User: What chemical problem does this site pose for a binder?

Advisor: The target, a flagellin N-terminal domain-containing protein from the Cyanobacteriota/Melainabacteria group, offers a helical surface where aromatic and aliphatic side chains lie among polar and charged ones. A binder has to cover the greasy parts without stranding polar groups away from water. All structures and binding changes here are a model's predictions, not observations.

User: Here is the target: MGLAASQARFLQLTARKSDLEFRGQQLNQERTINAHNMEQLVEQMQAAAQVDDEGQLVNPNVYNVITAELELKHSIDRTLELELKNVDTQQQEVQTEVDAVSKVIDKNIDMTFKTFA

And here is the starting design, a 94-residue minibinder: MKRLREQKRALKKVLKEKDEEIFIKQAIQLLINAIVVIYQAESKDSKPEYRELFRDLRDFYEEIEEEEDSEEKAEEFRRFFRYVIRELDEILSN

Predicted structure:
Amino acid sequence: MGLAASQARFLQLTARKSDLEFRGQQLNQERTINAHNMEQLVEQMQAAAQVDDEGQLVNPNVYNVITAELELKHSIDRTLELELKNVDTQQQEVQTEVDAVSKVIDKNIDMTFKTFA
Amino acid sequence: MKRLREQKRALKKVLKEKDEEIFIKQAIQLLINAIVVIYQAESKDSKPEYRELFRDLRDFYEEIEEEEDSEEKAEEFRRFFRYVIRELDEILSN
Repeated sequence: MGLAASQARFLQLTARKSDLEFRGQQLNQERTINAHNMEQLVEQMQAAAQVDDEGQLVNPNVYNVITAELELKHSIDRTLELELKNVDTQQQEVQTEVDAVSKVIDKNIDMTFKTFA
Repeated sequence: MKRLREQKRALKKVLKEKDEEIFIKQAIQLLINAIVVIYQAESKDSKPEYRELFRDLRDFYEEIEEEEDSEEKAEEFRRFFRYVIRELDEILSN
């Protein structure tokens, strides 16, 4: 791989690295929003968990809807966690390739400086 | 640190080039070189000023490729290189 091709590849890889960092930030923000929503649902579930003198739920339909929504939010968080792990893996692969390409062009950096000495 | 000083010296020298066509060609070469040099410096010593400068260099590279007016392109390179020199001075001074 010649110098121009290595430089082009390096620039391409660092752009992809930035895209992956942004995607990871977006996924983290989604997890934070989802966690906040789950906290609100837990508060609603506690309010809807009132029982009468017989031990039966006063509002069973409301309670069941809230618990179903909590299960959905938990499933969403597991999906987001897997997506983050995939982003982390891709970031490691890109980092390894960036480092390898950087070493290929390393000696030509000093040659470039000699042109401007 | 040696490469940072050499990068700064090369940037100062290219800014003295008066021929627009020659300047732009050399500026592109030095910009790519700066991106690699700053990447390597950040890899050896993780400092926020290296990461921030790397981001600025990459952003400029992407933006300047869209500029087709050679006179405007040269002016933008000169303005940006003066900024990079200031950042390198700060880094080299601690």

How do they meet?

Advisor: The binder's first helix lies along the target's C-terminal end, around F113 and F116. Its second helix spans target residues including F10, L11, I105 and I109, and its third reaches L11, T14 and A15. This design is the baseline until a variant improves on it.

User: I claim that A to V at position 10, in the first helix, improves binding. Do you agree?

Advisor: Yes, it is predicted to bind better. Alanine touches only the target's F116, while valine reaches F113 too, so its extra methyl groups probably fit these rings more fully. The binder's R9 also gains hydrogen bonds to the target backbone, although Q40 loses one to the target's S102. This variant becomes the baseline.

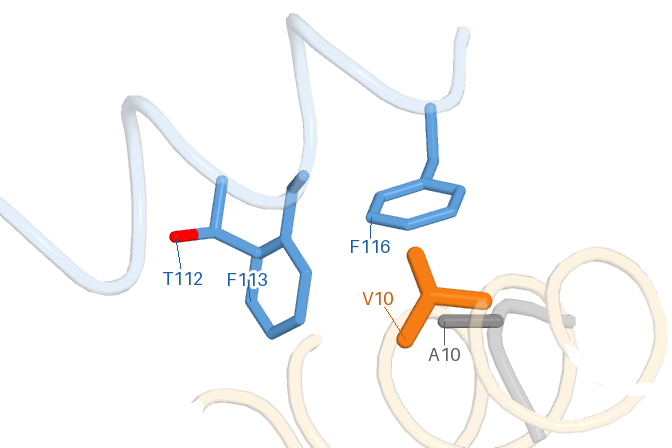
A to V at position 10, with the old side chain gray, the new one orange, and target residues T112, F113 and F116 blue. Dashes in these pictures mark polar contacts in a single prediction; the text goes by what most predictions agree on, which may be fewer bonds.

User: Is R to L at position 9 predicted to bind more strongly?

Advisor: No, it appears to bind more weakly. Arginine donates hydrogen bonds to the backbone of the target's F113 and F116. Leucine's side chain has no donor and finds no lasting contact, which likely explains the decline. Arginine stays.

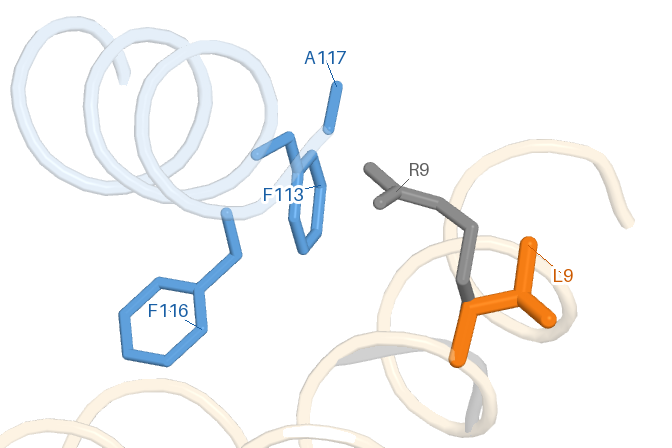
R to L at position 9, with target residues F113, F116 and A117.

User: Does R to K at position 58, in the third helix, retain, exceed or fall short of the baseline's binding?

Advisor: It retains it, in the prediction. Lysine keeps the positive charge and the hydrogen bond to the target's T14, giving up only a contact with A15. That contact seems to matter little, and the baseline is unchanged.

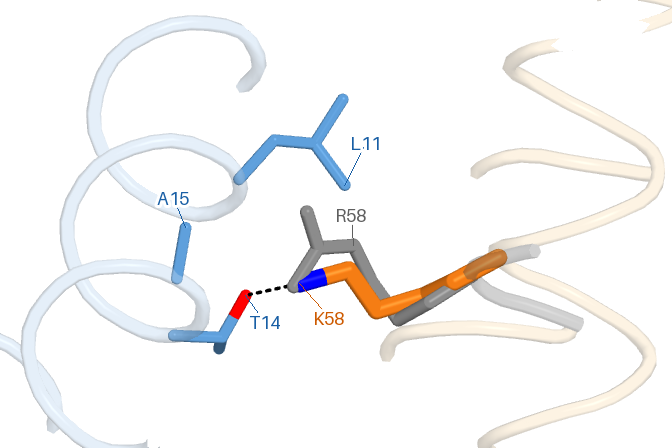
R to K at position 58, with target residues L11, T14 and A15.

User: Suppose I say that I to F at position 32, in the second helix, makes a better binder.

Advisor: The model agrees, by a large margin. In the baseline, isoleucine rests against the target's Q7 alone. Phenylalanine keeps that contact and adds F10, L11 and I105, and the binder's R58 now engages L11 too. The broad ring probably fills a hydrophobic space between two target helices. This mutation is carried forward.

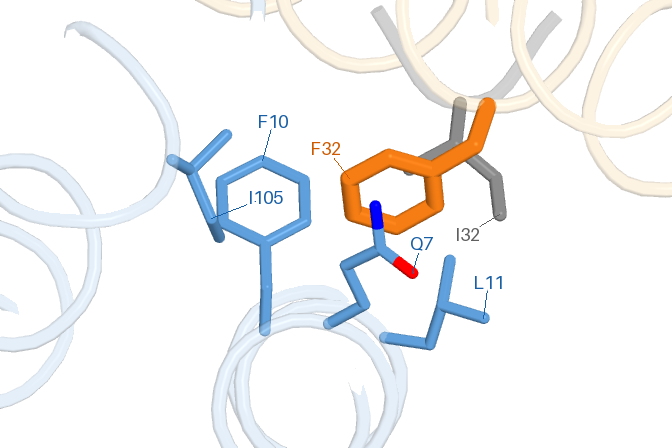
I to F at position 32, with target residues Q7, F10, L11 and I105.

User: Would Q to E at position 29 strengthen binding?

Advisor: No, predicted binding is comparable. Either side chain can accept a hydrogen bond, and both make one with the target's T112. The binder's N33 loses its own bond to T112 at no evident cost. Glutamine stays.

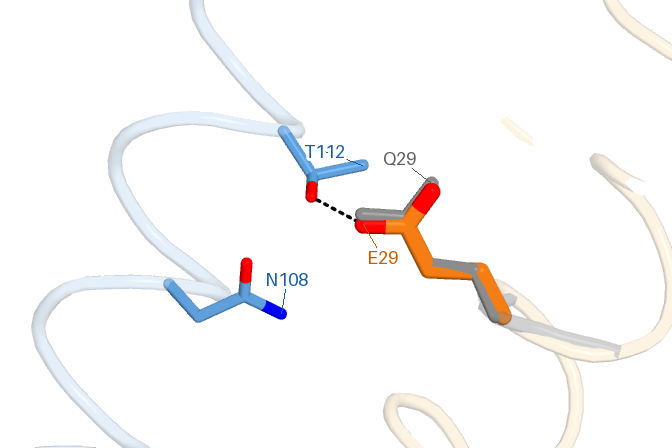
Q to E at position 29, with target residues N108 and T112.

User: Where does E to R at position 75, in the fourth helix, stand against the baseline?

Advisor: It comes out level in the prediction. Neither residue has a stable contact with the target, so the charge reversal presumably lies too far from the interface to matter. It is not kept.

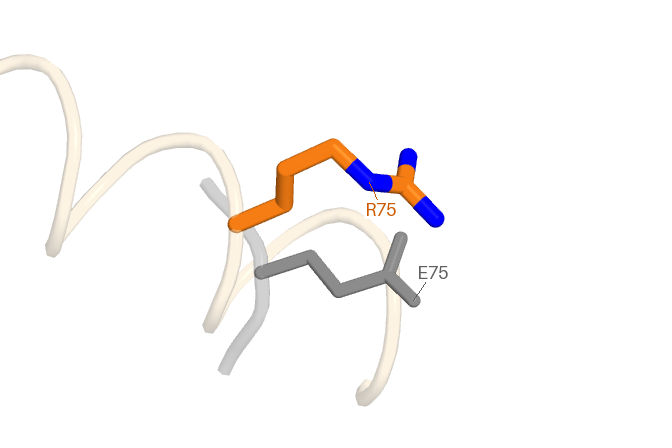
E to R at position 75, with no target residue close enough to draw.

User: Agree or disagree: Q to E at position 26, in the second helix, improves on the baseline.

Advisor: Disagree; computed binding is about equal. Both residues lie against the target's F116. They are nearly the same shape, and the contact seems indifferent to the added charge. The baseline stands.

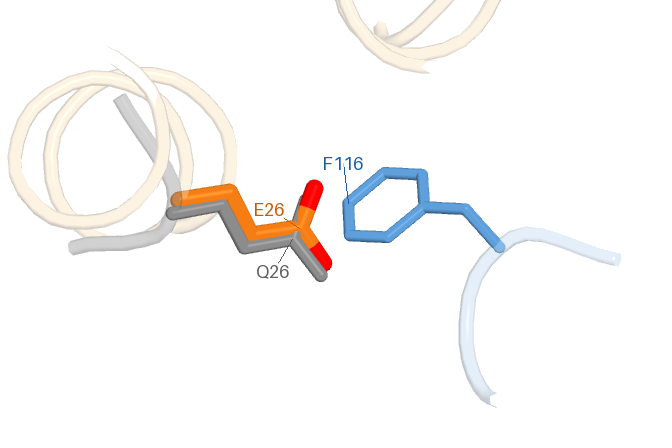
Q to E at position 26, with target residue F116.

User: Is F to Y at position 54, in the third helix, expected to bind more strongly?

Advisor: Yes, it appears to. Phenylalanine only grazes the target's T14, whereas tyrosine's hydroxyl forms a hydrogen bond with it. Giving this threonine another polar partner plausibly accounts for the gain, even though the binder's N33 and Y39 lose hydrogen bonds to the target's T112 and Q95. Tyrosine joins the baseline.

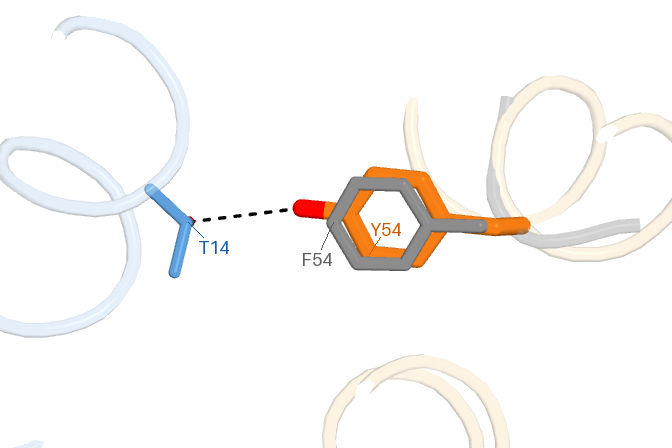
F to Y at position 54, with target residue T14.

User: Does L to M at position 30 exceed, match or fall short of this baseline?

Advisor: It is predicted to match it. Leucine leans on the target's F116, and the more flexible methionine leans on T112 instead. That looks like an even exchange, so leucine remains.

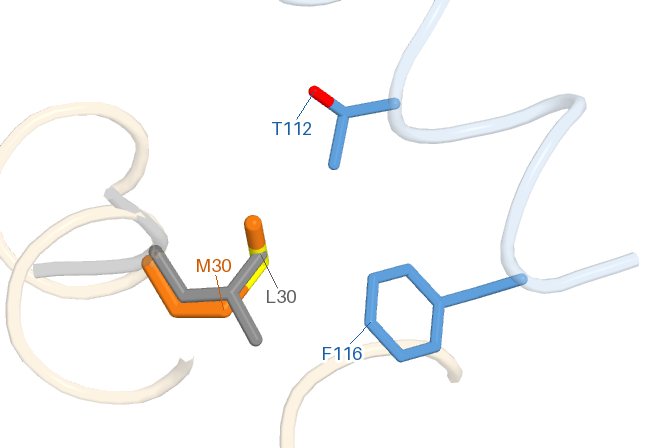
L to M at position 30, with target residues T112 and F116.

User: My claim is that E to W at position 6, in the first helix, binds better.

Advisor: The prediction is that it binds about equally. Tryptophan keeps glutamate's contact with the target's F113 and adds A117, and the binder's Y39 regains its bond to Q95. However, the binder's R9 loses its backbone hydrogen bonds and Q29 loses its bond to the target's T112. The gains and losses may cancel, and the mutation is dropped.

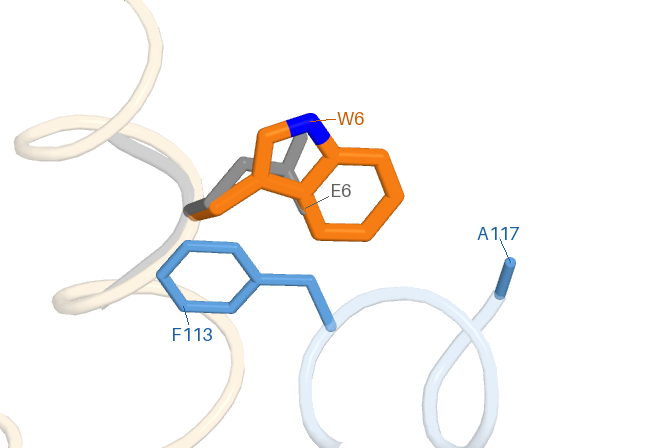
E to W at position 6, with target residues F113 and A117.

User: Does Q to K at position 40, in the second helix, tighten binding?

Advisor: No, it appears comparable in the model. A hydrogen bond to the target's D106 becomes a salt bridge. Charged groups pay a price for shedding water, which may offset their attraction here. Glutamine is retained.

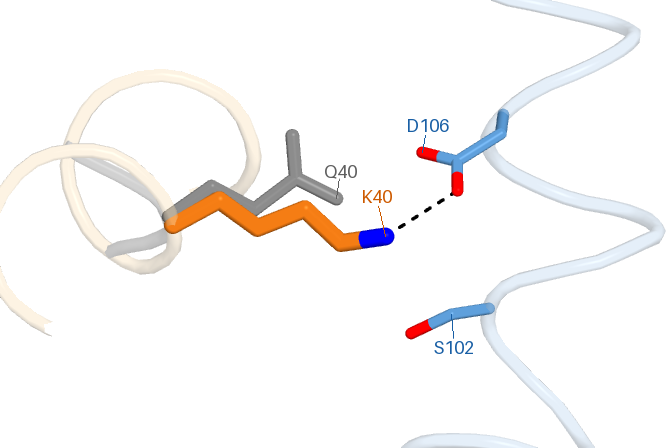
Q to K at position 40, with target residues S102 and D106.

User: How does V to F at position 14, in the first helix, compare?

Advisor: Predicted binding holds steady. Both side chains contact the target's F116, but the ring finds no further partner, and the binder's Q26 loses its contact with F116. The extra bulk may simply replace a neighbor's packing. Valine stays.

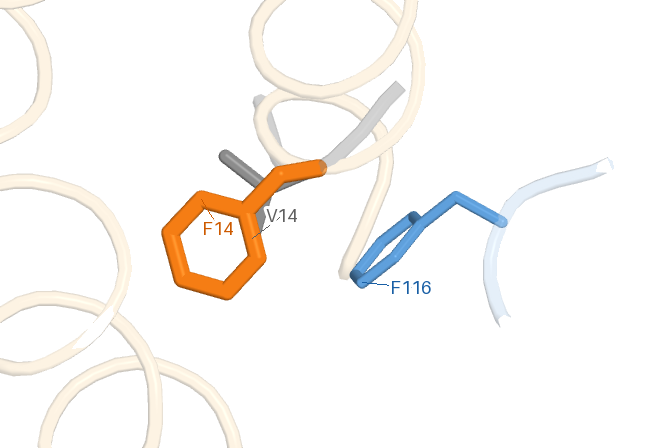
V to F at position 14, with target residue F116.

User: Would you agree that Y to I at position 39, in the second helix, makes a better binder?

Advisor: No, it is predicted to bind far worse. Tyrosine lies against the target's F10, T14 and V98 and forms a hydrogen bond with K17. Isoleucine keeps only F10 and T14, and the binder's Y54 also loses its bond to T14. The site seems to need tyrosine's reach, perhaps along with its hydroxyl, so the mutation is rejected.

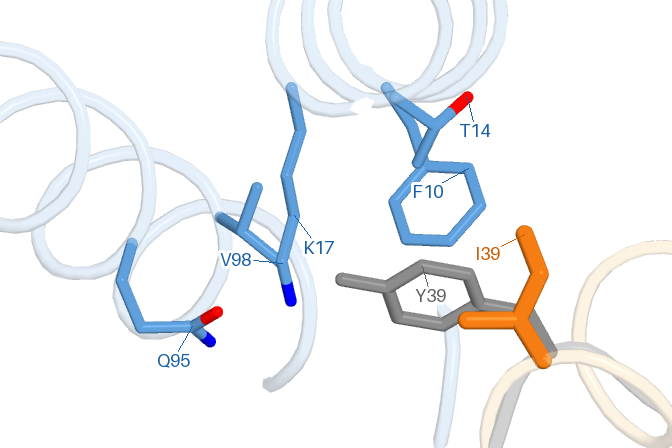
Y to I at position 39, with target residues F10, T14, K17, Q95 and V98.

User: Is Q to M at position 26 predicted to bind more strongly?

Advisor: No, it appears similar. Methionine rests on the target's F116 just as glutamine does. With amide, acidic and nonpolar side chains all faring alike, this position seems tolerant of different chemistry. The baseline is unchanged.

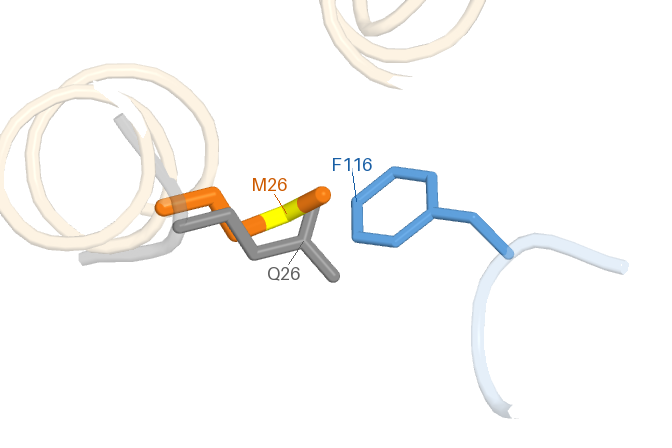
Q to M at position 26, with target residue F116.

User: Does Y to F at position 61, in the third helix, gain, hold or lose ground?

Advisor: It holds, according to the model. Either ring sits against the target's L11, and tyrosine makes no hydrogen bond to the target here. Its hydroxyl seems dispensable, but removing it brings no benefit, so tyrosine stays.

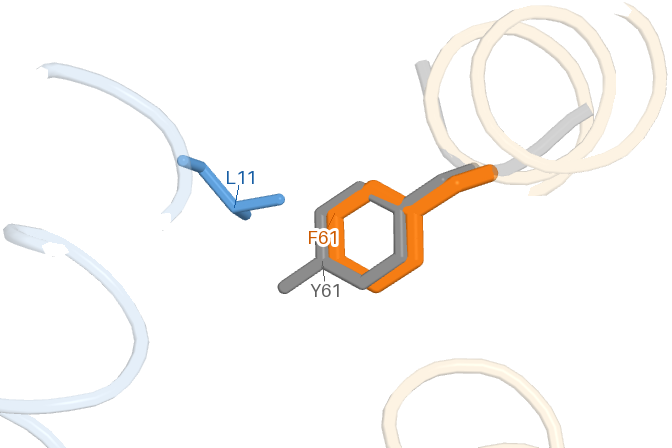
Y to F at position 61, with target residue L11.

User: Say I claim that V to Q at position 36, in the second helix, beats the baseline.

Advisor: I disagree; predicted binding is worse. Glutamine touches the same target residues as valine, F10, I105 and I109, but places a polar amide among hydrocarbons. The binder's F32 also loses contact with the target's F10 and I105. Both polarity and crowding may contribute, despite some new packing elsewhere. Valine is kept.

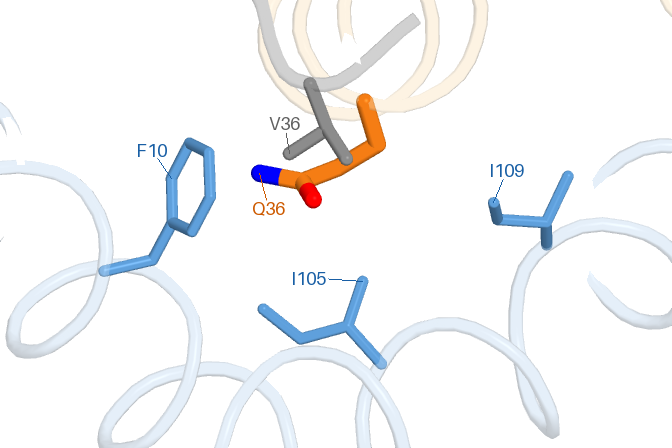
V to Q at position 36, with target residues F10, I105 and I109.

User: Should we expect stronger binding from F to L at position 32?

Advisor: No, the model has it binding far more weakly. Leucine keeps the target's Q7 and L11 but misses F10 and I105, and rearranged hydrogen bonds nearby do not compensate. Since isoleucine also does much worse than phenylalanine, being hydrophobic seems insufficient without the ring's size and shape. Phenylalanine stays.

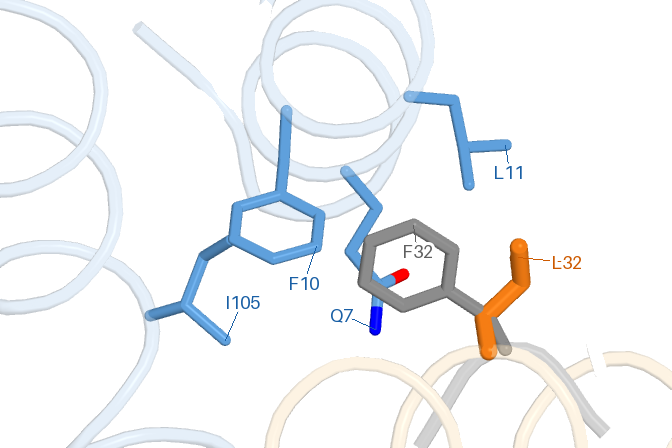
F to L at position 32, with target residues Q7, F10, L11 and I105.

User: Does Y to A at position 39 retain, exceed or fall short of the baseline's binding?

Advisor: It is predicted to fall short, and is not kept. Alanine only brushes the target's F10, giving up T14, V98 and the hydrogen bond to K17. The decline is milder than with isoleucine, which this position's own contacts do not explain. One possibility is that the binder's Y54 keeps its bond to the target's T14 with alanine present.

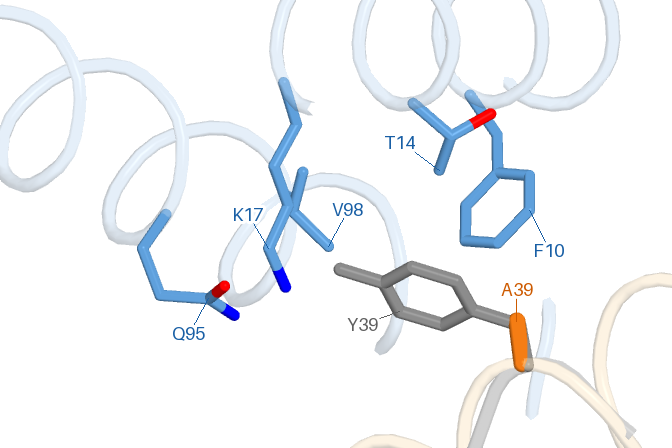
Y to A at position 39, with target residues F10, T14, K17, Q95 and V98.

User: Agree or disagree: E to Q at position 6 is an improvement.

Advisor: Disagree; computed binding is about the same. Both residues lie against the target's F113, suggesting that the negative charge matters little there. Glutamate remains.

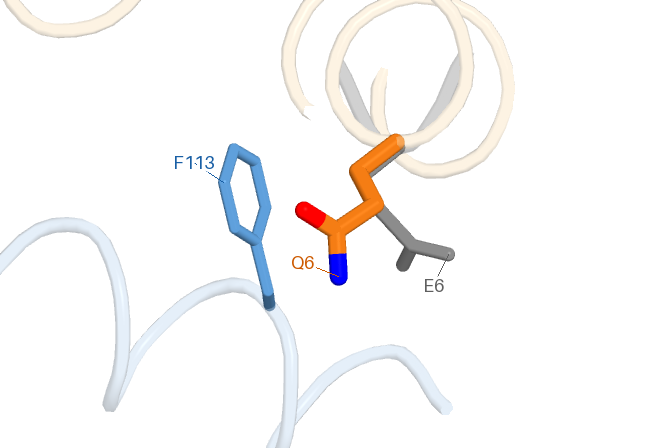
E to Q at position 6, with target residue F113.

User: Which design is best overall?

Advisor: The one combining A to V at position 10, I to F at position 32 and F to Y at position 54. It is predicted to bind far better than the start, and its interface is modelled with confidence.

Its sequence is: MKRLREQKRVLKKVLKEKDEEIFIKQAIQLLFNAIVVIYQAESKDSKPEYRELYRDLRDFYEEIEEEEDSEEKAEEFRRFFRYVIRELDEILSN

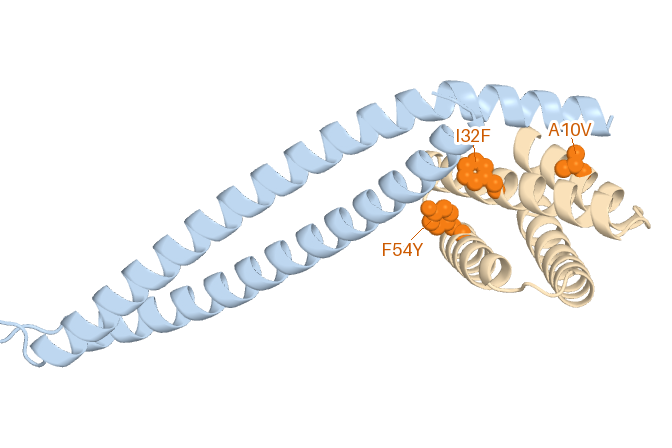
The whole final complex, with the target pale blue, the binder pale orange, and side chains that differ from the start as orange spheres.

User: What does this target want from a binder?

Advisor: The predictions favor a core on the binder's second helix. Phenylalanine at 32 spans the target's Q7, F10, L11 and I105. A compact nonpolar residue at 36 meets the target's F10, I105 and I109, and tyrosine at 39 reaches its V98 and K17.

To one side, they favor valine at binder position 10, against the target's F113 and F116, and arginine at 9, bonding to their backbone. To the other, they favor tyrosine at 54, bonding to the target's T14.

Binder positions 6, 14, 26, 29, 30, 40, 58, 61 and 75 tolerate the substitutions tried, with no predicted gain from added bulk or altered charge. The changes to avoid are replacing the rings at 32 or 39 with smaller aliphatic residues, putting a longer polar side chain at 36, and swapping the hydrogen bond donor at 9 for a nonpolar residue.